Student: The target is small ribosomal subunit protein uS3 from Staphylococcus aureus.

Target sequence: MGQKINPIGLRVGIIRDWEAKWYAEKDFASLLHEDLKIRKFIDNELKEASVSHVEIERAANRINIAIHTGKPGMVIGKGGSEIEKLRNKLNALTDKKVHINVIEIKKVDLDARLVAENIARQLENRASFRRVQKQAITRAMKLGAKGIKTQVSGRLGGADIARAEQYSEGTVPLHTLRADIDYAHAEADTTYGKLGVKVWIYRGEVLPTKNTSGGGK

Starting binder sequence: SIEELERLYNQLKRIVESNPPAPFLIEAFKMLFRLKELLEKVKREGDPEAIRELMRLAERYIERAIELVDEAYEEEERRRRQ

In silico complex, binder last:
Amino acid sequence: MGQKINPIGLRVGIIRDWEAKWYAEKDFASLLHEDLKIRKFIDNELKEASVSHVEIERAANRINIAIHTGKPGMVIGKGGSEIEKLRNKLNALTDKKVHINVIEIKKVDLDARLVAENIARQLENRASFRRVQKQAITRAMKLGAKGIKTQVSGRLGGADIARAEQYSEGTVPLHTLRADIDYAHAEADTTYGKLGVKVWIYRGEVLPTKNTSGGGK
Amino acid sequence: SIEELERLYNQLKRIVESNPPAPFLIEAFKMLFRLKELLEKVKREGDPEAIRELMRLAERYIERAIELVDEAYEEEERRRRQ
């Protein structure tokens, strides 16, 4: 049995054996490093484009990147100029062919990362931390969220002592296999230091039936 | 089942990919990348026991990913005092 510092707790049997062998493989470290490098580059390049998440899929000699954004026009640019620049820059980061697909997020107020980033940007502009949280909750519930929880932490309102305040509405079942929960963090960089923003959005229960799981397989 | 395992992988993927990389989230991306590789092996070679074990791992990875994001913020708060 290895060290007690294993963060995923106890694993025994077949999975444990795969884990030990897998960490020894040279290719794992290289692929992970490449993925993180690509994601960091996209996050920096598209800061203002409301990117929710980036999917990376690999095939033989190709990397397929799907960028989920609330502002697809900013990612694509006039006549595709910005996305072509991005593709060229990404091709410089890897020896594989990069293909980029842009996917629009239509219900921005149901996307946990976009909501968290919006709250963070408002906090940087000195908006009330109570008001921004309650407004985000109202907008998500109007779009059909089954529940939402927000939390802001740090020197709220410039206070000397850091604390956390949270608001919620509806049900937020955090550890259920059948829950469609979206979760994200964001940071607000204020003159008093950084504020942390957490958002949990419960969109509904994912049922294991063919009729009610059209989006989830 | 393979379909349920893929759903759990996609849920972990969404949580991990929706949070920007940070020093404490490298462990989260390691979990995601590793689960993907194990999923592909199970699709080719897996027996029912391996599939069941990987589903349990995926559930624990989802819980751990949420914890890691929280831990990253807690450590960031501590660093601000230095």
């Amino acid at each position: 049995m290895g060290q007690k510092i294993n963060p995923i707790g106890l694993r025994v049997g077949i999975i444990r054996d795969w884990e030990a062998k897998w960490y020894a493989e040279k290719d794992f470290a290289s692929l992970l490093h490449e993925d993180l490098k690509i994601r960091k580059f996209i996050d920096n390049e598209l800061k203002e484009a409301s990117v929710s998440h980036v999917e990376i899929e690999r095939a033989a000699n190709r990397i397929n990147i799907a960028i989920h954004t609330g502002k697809p026009g900013m990612v694509i640019g006039k006549g595709g100029s910005e996305i072509e620049k991005l593709r060229n820059k990404l091709n410089a980061l890897t020896d594989k062919k990069v293909h980029i697909n842009v996917i629009e997020i239509k219900k921005v107020d149901l996307d946990a990362r976009l909501v968290a980033e919006n709250i963070a940007r408002q906090l940087e502009n000195r908006a009330s931390f109570r008001r921004v949280q309650k407004q985000a909750i109202t907008r998500a519930m109007k779009l059909g969220a089954k529940g939402i929880k927000t939390q802001v932490s740090g020197r709220l309102g410039g206070a000397d002592i850091a604390r956390a305040e949270q608001y919620s509405e509806g049900t937020v079942p955090l550890h259920t296999l059948r829950a469609d929960i979206d979760y994200a963090h964001a940071e607000a960089d204020t003159t008093y230091g950084k504020l942390g923003v957490k958002v949990w959005i419960y969109r509904g229960e994912v049922l294991p039936t063919k009729n009610t799981s059209g989006g989830g397989k | 089942s393979i379909e349920e395992l893929e759903r759990l992988y996609n849920q972990l993927k969404r949580i991990v990919e929706s949070n920007p990389p940070a020093p404490f989230l490298i462990e989260a991306f390691k979990m995601l990348f590793r689960l993907k590789e194990l999923l592909e092996k199970v699709k080719r070679e897996g027996d029912p026991e391996a599939i069941r074990e990987l589903m349990r791992l995926a559930e624990r990875y989802i819980e751990r990913a949420i914890e890691l994001v929280d831990e990253a913020y807690e450590e960031e708060e501590r660093r601000r005092r230095q």

All structures and binding effects here are computed predictions, not measurements.

Should S18K+L25A be considered a downgrade from the starting design?

Tutor: No, a predicted upgrade, and it becomes the incumbent, the design that further mutations build on. In binder helix 1, Ser18 only grazes the target, whereas Lys18 lies against target His53 and Arg113 and forms salt bridges with Asp111 and Asp182. Binder Arg14 gives up those aspartates for target Asp180. Position 25 makes no lasting contact either way, so lysine is the likelier cause, though it is not tested alone.

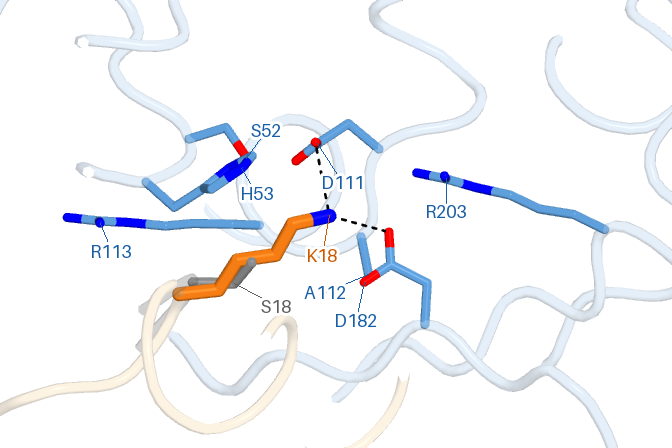
S18K beside target Asp111 and Asp182, with the old side chain gray, the new one orange and target residues blue. Dashes in these pictures mark polar contacts in a single prediction; a bond that most other predictions lack is treated as absent in the text.

Student: With P20I+A50E, is binding tightened or loosened?

Tutor: Seemingly neither in the model, so the incumbent stays. In the binder's loop, Pro20 skims target Asp43, while Ile20 rests on Arg39. In helix 3, Glu50 reaches target Val12, where alanine had no partner. The added contacts bring no evident benefit.

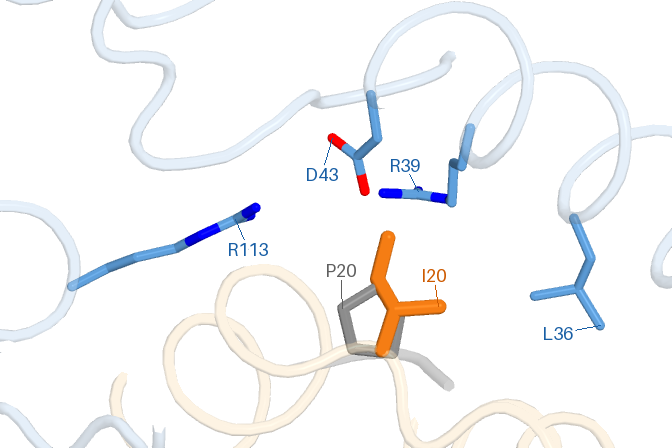
P20I with target Leu36, Arg39 and Asp43.

Student: What is the expected outcome of K18A+R34L?

Tutor: Probably unchanged binding, and neither is kept. Binder Ala18 loses the aspartate salt bridges but hydrogen-bonds through its backbone to target Arg113. In helix 2, Leu34 stays against target Trp18, as arginine did. The binder also shifts, pairing its Glu4 with target Arg178, which may offset the missing lysine.

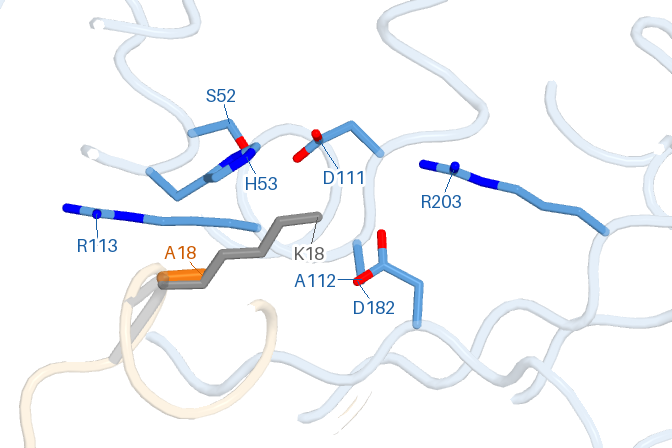
K18A with target Asp111, Arg113 and Asp182.

Student: Were the binder to carry Q11M+V16I+P20I+A22E, how would it fare?

Tutor: It is predicted to fare far better, and all four are carried forward. In helix 1, Gln11 hydrogen-bonds to the backbone of target Ala179 and Ile181, which Met11 merely brushes. Binder Ile16 has no stable partner, Ile20 meets target Arg39, and Glu22 just reaches target Lys40. The binder resettles with its Ile15 against target Tyr183. That hydrophobic contact may help, but the contacts do not explain so large a gain or single out one mutation.

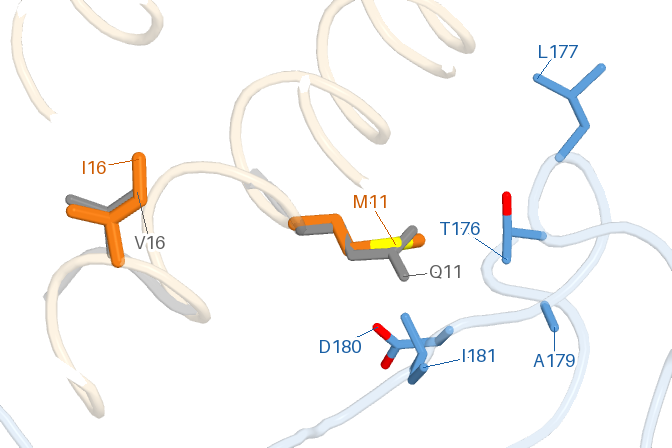
Q11M+V16I with target Ala179, Asp180 and Ile181.

Student: What happens to binding if we go with A25K+E37V+Y73L+E76Q?

Tutor: Predicted binding gets much weaker, so the incumbent stands. In helix 3, Tyr73 lies across target His185 and Glu187 and hydrogen-bonds to the Gly196 backbone, a bond the leucine side chain cannot make. Binder Gln76 replaces a salt bridge to target Lys194 with a hydrogen bond to Glu187. In helix 2, position 37 moves from target Trp18 to Lys21, and Lys25 puts a charge beside the target's nonpolar Leu36. Any of these could contribute.

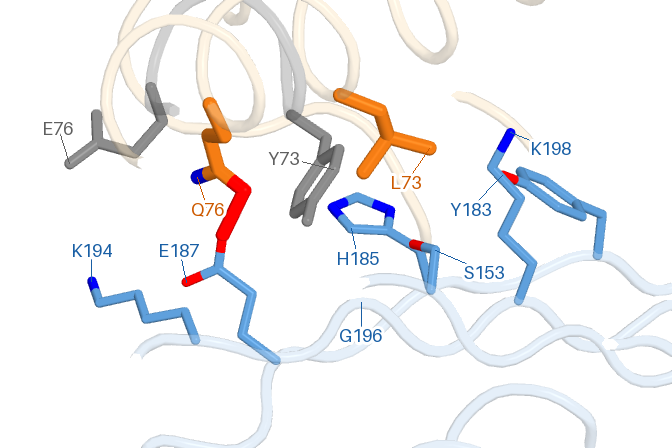
Y73L+E76Q with target His185, Glu187, Lys194 and Gly196.

Student: Should I expect K18S+E22A to leave binding intact, or change it?

Tutor: Change it, slightly for the worse by prediction, so both are dropped. Binder Ser18 makes a backbone hydrogen bond to target Arg113 but lacks lysine's salt bridges. Ala22 loses the faint touch on target Lys40, and binder Ile15 leaves target Tyr183. Binder Arg14 picks up target Asp111, perhaps softening the loss.

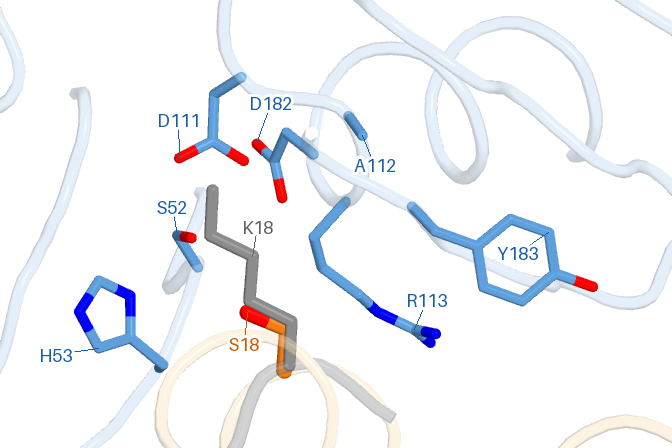
K18S with target Asp111, Arg113 and Asp182.

Student: Would V69I+Y73R be a downgrade from the incumbent?

Tutor: No, a slight predicted upgrade, making it the new incumbent. Both sit in helix 3. Arg73 keeps tyrosine's contacts with target His185 and Glu187, while its hydrogen bond moves from the Gly196 backbone to that of His185. Ile69 touches target Tyr183 and His185 more lightly than valine did. A positive charge near the target's acidic Glu187 is a plausible reason for the gain.

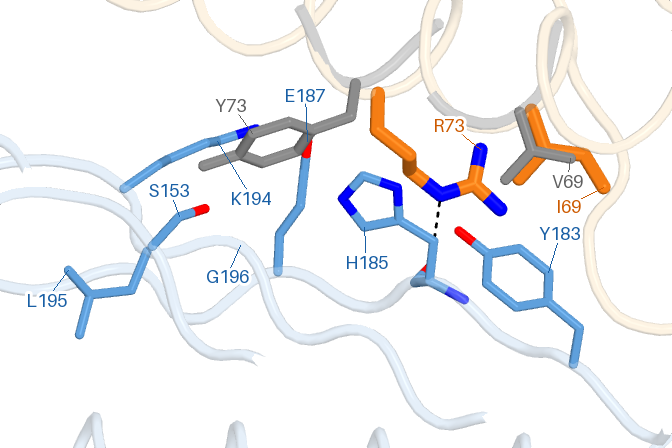
V69I+Y73R with target Tyr183, His185 and Glu187.

Student: Does M11Q+F33Q+R34L+E59R tighten or loosen binding?

Tutor: It loosens it greatly, by the look of the prediction, and is discarded. In the incumbent, Met11 now rests on target Asp180 and Ile181, Phe33 on target Phe28, and Arg34 on target Trp18, while Glu59 grazes target Leu177. The mutant cannot be placed reliably, so its contacts are unknown. Losing the phenylalanine pairing is one possible cause.

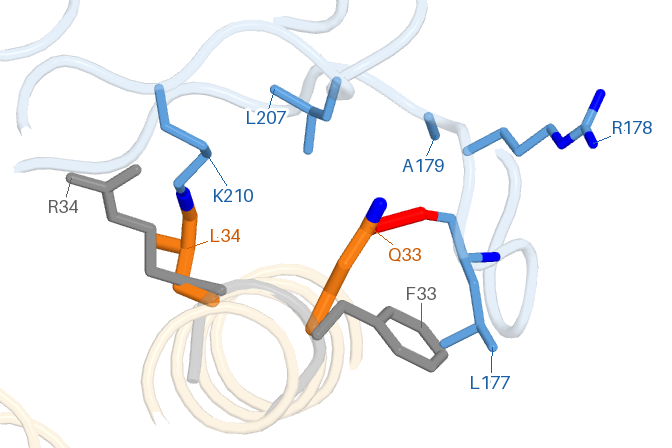
F33Q+R34L, with the old binder overlaid on the new pose, near target Leu177, Arg178 and Leu207.

Student: What outcome is expected from M11E+I26E?

Tutor: Probably much diminished binding, so we keep the incumbent. Binder Glu11 slips from target Asp180 and Ile181 to Ala179, possibly repelled by the aspartate. In helix 2, Ile26 nestles against target Leu32, His33 and Leu36, whereas Glu26 retains only Leu32. A carboxylate is costly to bury among leucines, so either mutation could be responsible.

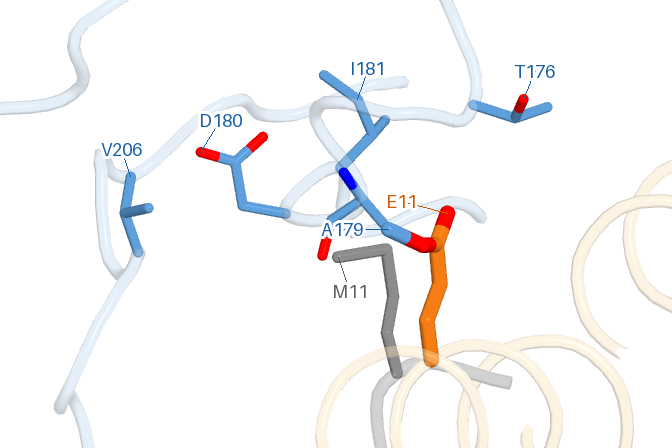
M11E with target Ala179, Asp180 and Ile181.

Student: How would a binder carrying E17K+E37V fare against the incumbent?

Tutor: Far worse, the model suggests, and it is set aside. In helix 1, Glu17 forms a salt bridge with target Arg39 while sitting near Glu55. Lys17 reverses this, pairing with Glu55 and facing the like charge of Arg39. Binder Val37 still touches target Trp18 but loses glutamate's salt bridge to Lys21. Binder Lys13 also parts from target Glu55, so disrupted charge pairing seems a reasonable explanation.

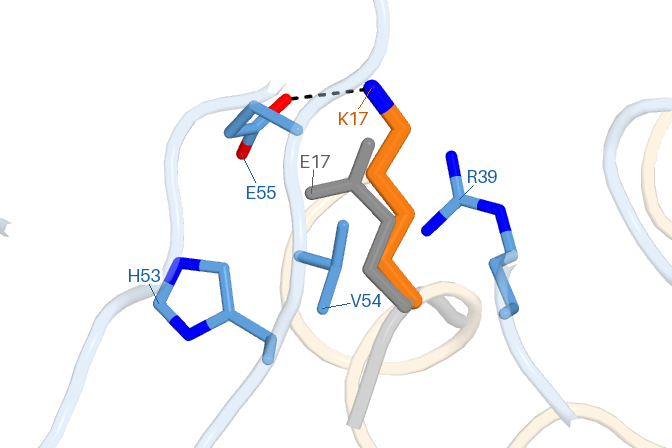
E17K with target Arg39 and Glu55.

Student: What happens if we go with R60I+R73K?

Tutor: Nothing really; predicted binding is roughly unchanged, and the incumbent remains. In helix 3, Ile60 just reaches target Leu10, where arginine had no regular contact. Lys73 loses the backbone hydrogen bond but still lies along target His185 and Glu187, suggesting that either long, positive side chain can serve.

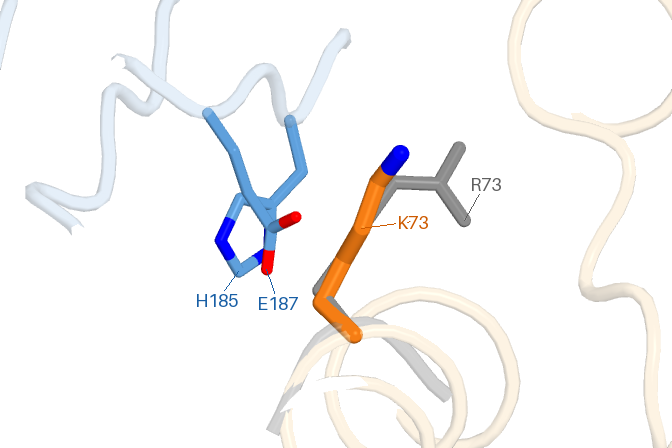
R73K with target His185 and Glu187.

Student: Would M11I+K18Y+N19M+R60Y leave binding intact?

Tutor: No, the computed change is much for the worse, and none is adopted. No dependable bound arrangement emerges, so only the old contacts can guide us. Binder Asn19, in the loop, hydrogen-bonds to the backbone of target Tyr183 and His185, which a methionine side chain cannot reproduce. Tyr18 removes the charge facing the target's aspartates, and Ile11 puts a branched residue by target Ile181. Position 60 had no firm contact to lose.

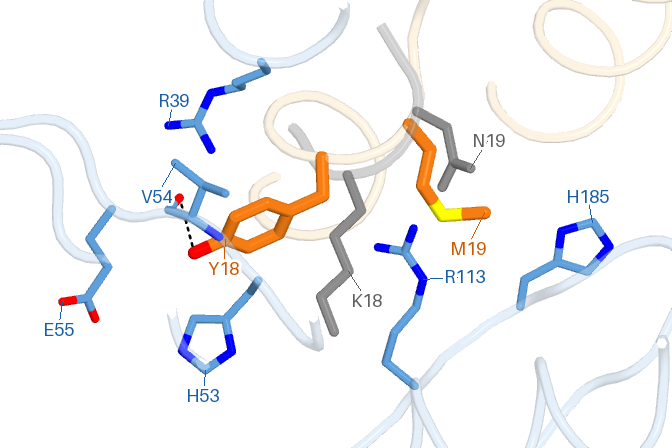
K18Y+N19M, with the old binder overlaid on the new pose, near target His53, Arg113 and His185.

Student: Should E59Y+R60V count as a downgrade?

Tutor: No, essentially a lateral move in the prediction, and the incumbent holds. In helix 3, Tyr59 settles on target Leu177, which glutamate only skimmed, while position 60 stays unengaged. Binder Glu3 gains hydrogen bonds to target Thr209, but binder Glu37 leaves target Trp18. Gains and losses may cancel.

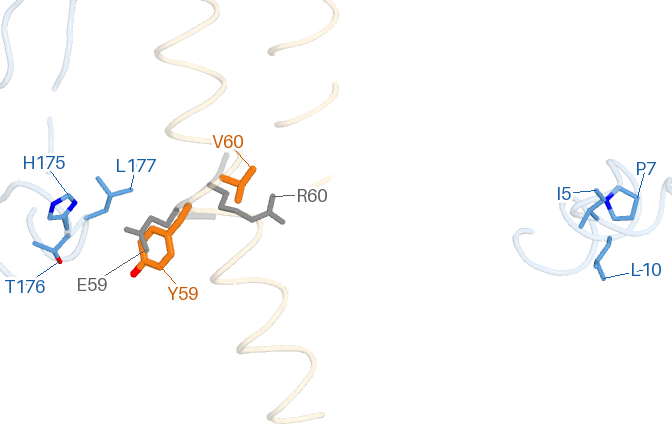
E59Y+R60V with target Leu10, His175 and Leu177.

Student: With E17H+I26L+E53M+Y61L, is binding tighter or looser?

Tutor: Looser, as modelled, so these are not retained. Binder His17 touches target His53 but forfeits the Arg39 salt bridge. Leu26 moves from target His33 and Leu36 toward Phe28 and Ala29, and binder Phe29 loses target Leu36 and Arg39. In helix 3, Met53 newly meets target Pro7 and Leu10, and Leu61 meets target Trp18, apparently without making up the difference.

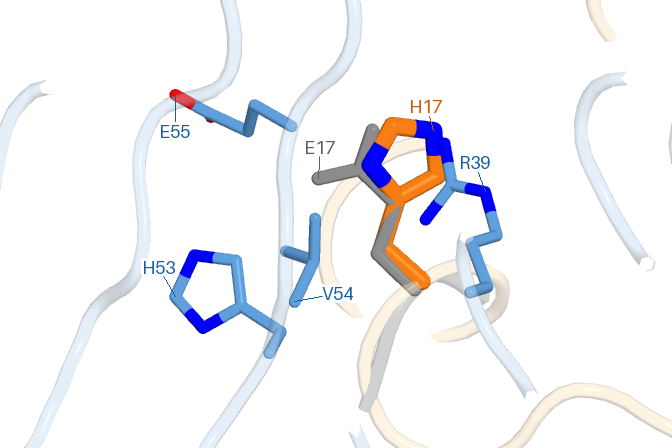
E17H with target Arg39, His53 and Glu55.

Student: What should I expect of L8H+R34L+E59L+E76Y?

Tutor: Predicted binding is sharply diminished, leaving the incumbent in place. Binder Leu8, in helix 1, normally sits on target Leu177, with binder Glu59 nearby, and a more polar histidine may suit that spot poorly. Binder Arg34 contacts target Trp18, and Glu76 lies near the like-charged target Glu187. The mutant's placement is too uncertain to say what replaces these contacts.

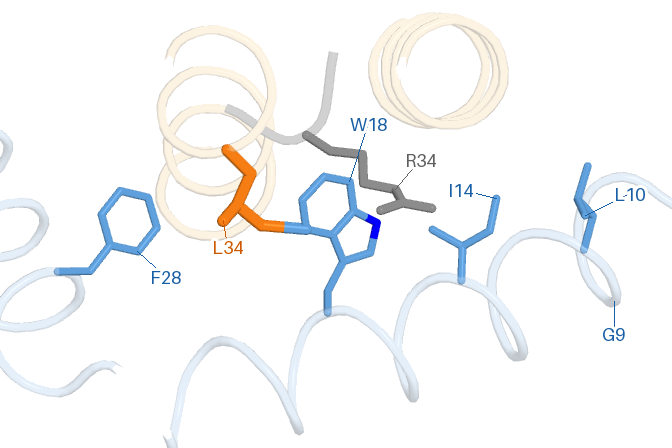
R34L with target Ile14, Trp18 and Phe28.

Student: Were the binder to carry M11Q+K18R+R34L+L57E, how would it compare?

Tutor: It is expected to do far worse, and is rejected. Again its position on the target is unresolved. Binder Arg18 preserves the charge that met the target's aspartates but changes its shape, and Leu34 alters the partner of target Trp18. Gln11 adds polarity by target Ile181, while Glu57 puts a charge in helix 3 where leucine brushed target Ile8. The contacts cannot identify a culprit.

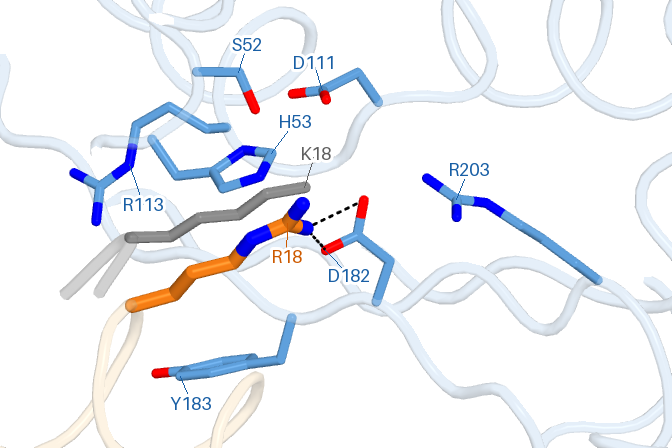
K18R with target Asp111, Asp182 and Arg203.

Student: What happens to binding with E22S+R34L?

Tutor: Very little, by prediction, and the incumbent is unchanged. Binder Ser22 gives up a marginal contact with target Lys40. Leu34 keeps target Trp18 and adds Ile15, a sensible setting for a hydrophobic residue. Since R34L is tolerated here and alongside K18A, it is unlikely by itself to explain the large losses in other designs containing it.

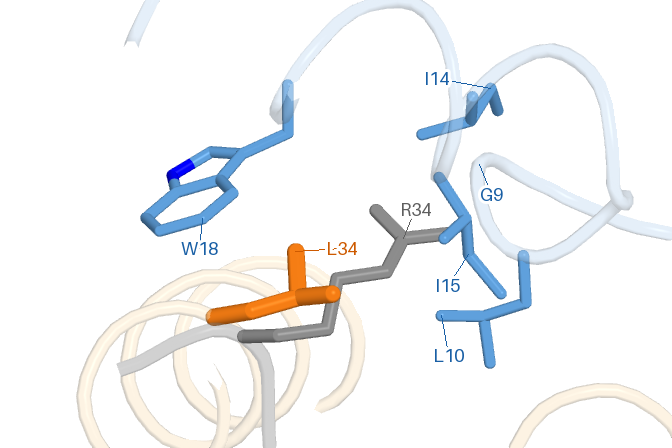
R34L with target Ile14, Ile15 and Trp18.

Student: Should M11S+E53L change binding or leave it intact?

Tutor: Leave it intact, the model says, so neither is taken up. Binder Ser11 only grazes the target's Asp180 and Ile181, where methionine sat more snugly. Leu53 finds target Ile5 and Leu10, which glutamate did not engage, and binder Arg7 gains salt bridges to target Asp180 and Glu205. Either methionine is dispensable or these contacts compensate.

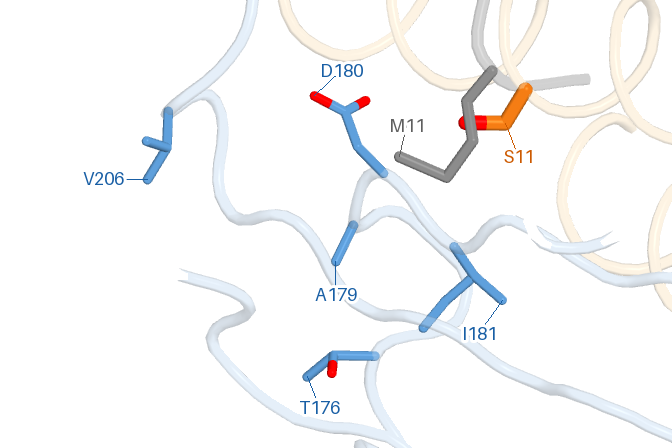
M11S with target Ala179, Asp180 and Ile181.

Student: Is E4D+I26T+F33Y+I69Y a downgrade from the incumbent?

Tutor: Yes, a large predicted downgrade, with no trustworthy bound structure. Binder Thr26 is smaller and more polar than the isoleucine that met target Leu32 and Leu36. Tyr33 adds a hydroxyl by target Phe28, and Tyr69 adds bulk near target Tyr183 and His185. Any of these might spoil the fit, whereas binder Glu4 had no consistent partner.

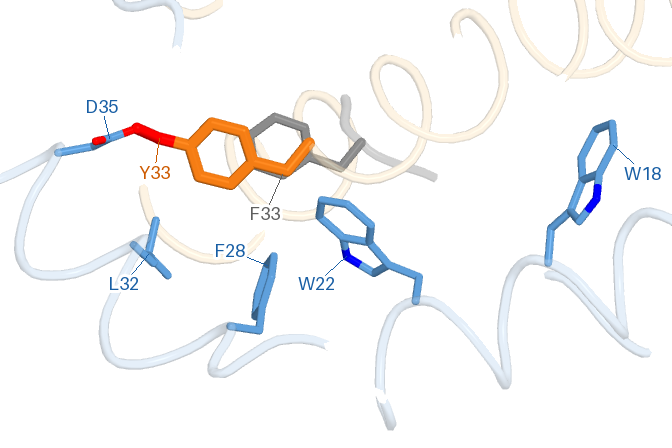
F33Y with target Trp22, Phe28 and Leu32.

Student: Which design comes out best overall?

Tutor: The one carrying Q11M+V16I+S18K+P20I+A22E+L25A+V69I+Y73R. It is predicted to bind far better than the start, with a confidently modelled interface.

Its sequence is: SIEELERLYNMLKRIIEKNIPEPFAIEAFKMLFRLKELLEKVKREGDPEAIRELMRLAERYIERAIELIDEAREEEERRRRQ

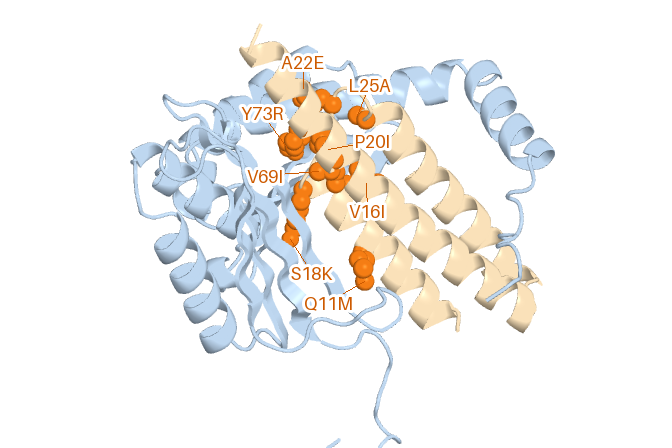
The final complex, with the target pale blue, the binder pale orange and side chains that differ from the start as orange spheres.

Student: So what does this target want from a binder?

Tutor: The predictions favor matched charges along helix 1: Lys18 for target Asp111 and Asp182, Arg14 for target Asp180, Glu17 for target Arg39, and Lys13 for target Glu55. Nonpolar Leu8, Met11 and Ile15 cover target Leu177, Ile181 and Tyr183, and the loop's Asn19 bonds to the backbone of a target strand. Small residues at binder positions 11 and 18 can be tolerated when other contacts appear.

On helix 2, they favor hydrophobic Ile26, Phe29 and Phe33 against the target's Phe28, Leu32 and Leu36 patch, arginine or leucine at 34 against target Trp18, and Glu37 by target Lys21. On helix 3, they favor Asp70 bonding to target Tyr183, His185 and Lys198, and a long, positive residue at 73 near target Glu187.

Every design that replaces binder Glu17, Ile26, Phe33 or Glu37 is predicted to bind less well, so those mutations are best avoided, although each comes bundled with others. Extra contacts from binder positions 50, 53 and 59 bring no clear predicted gain.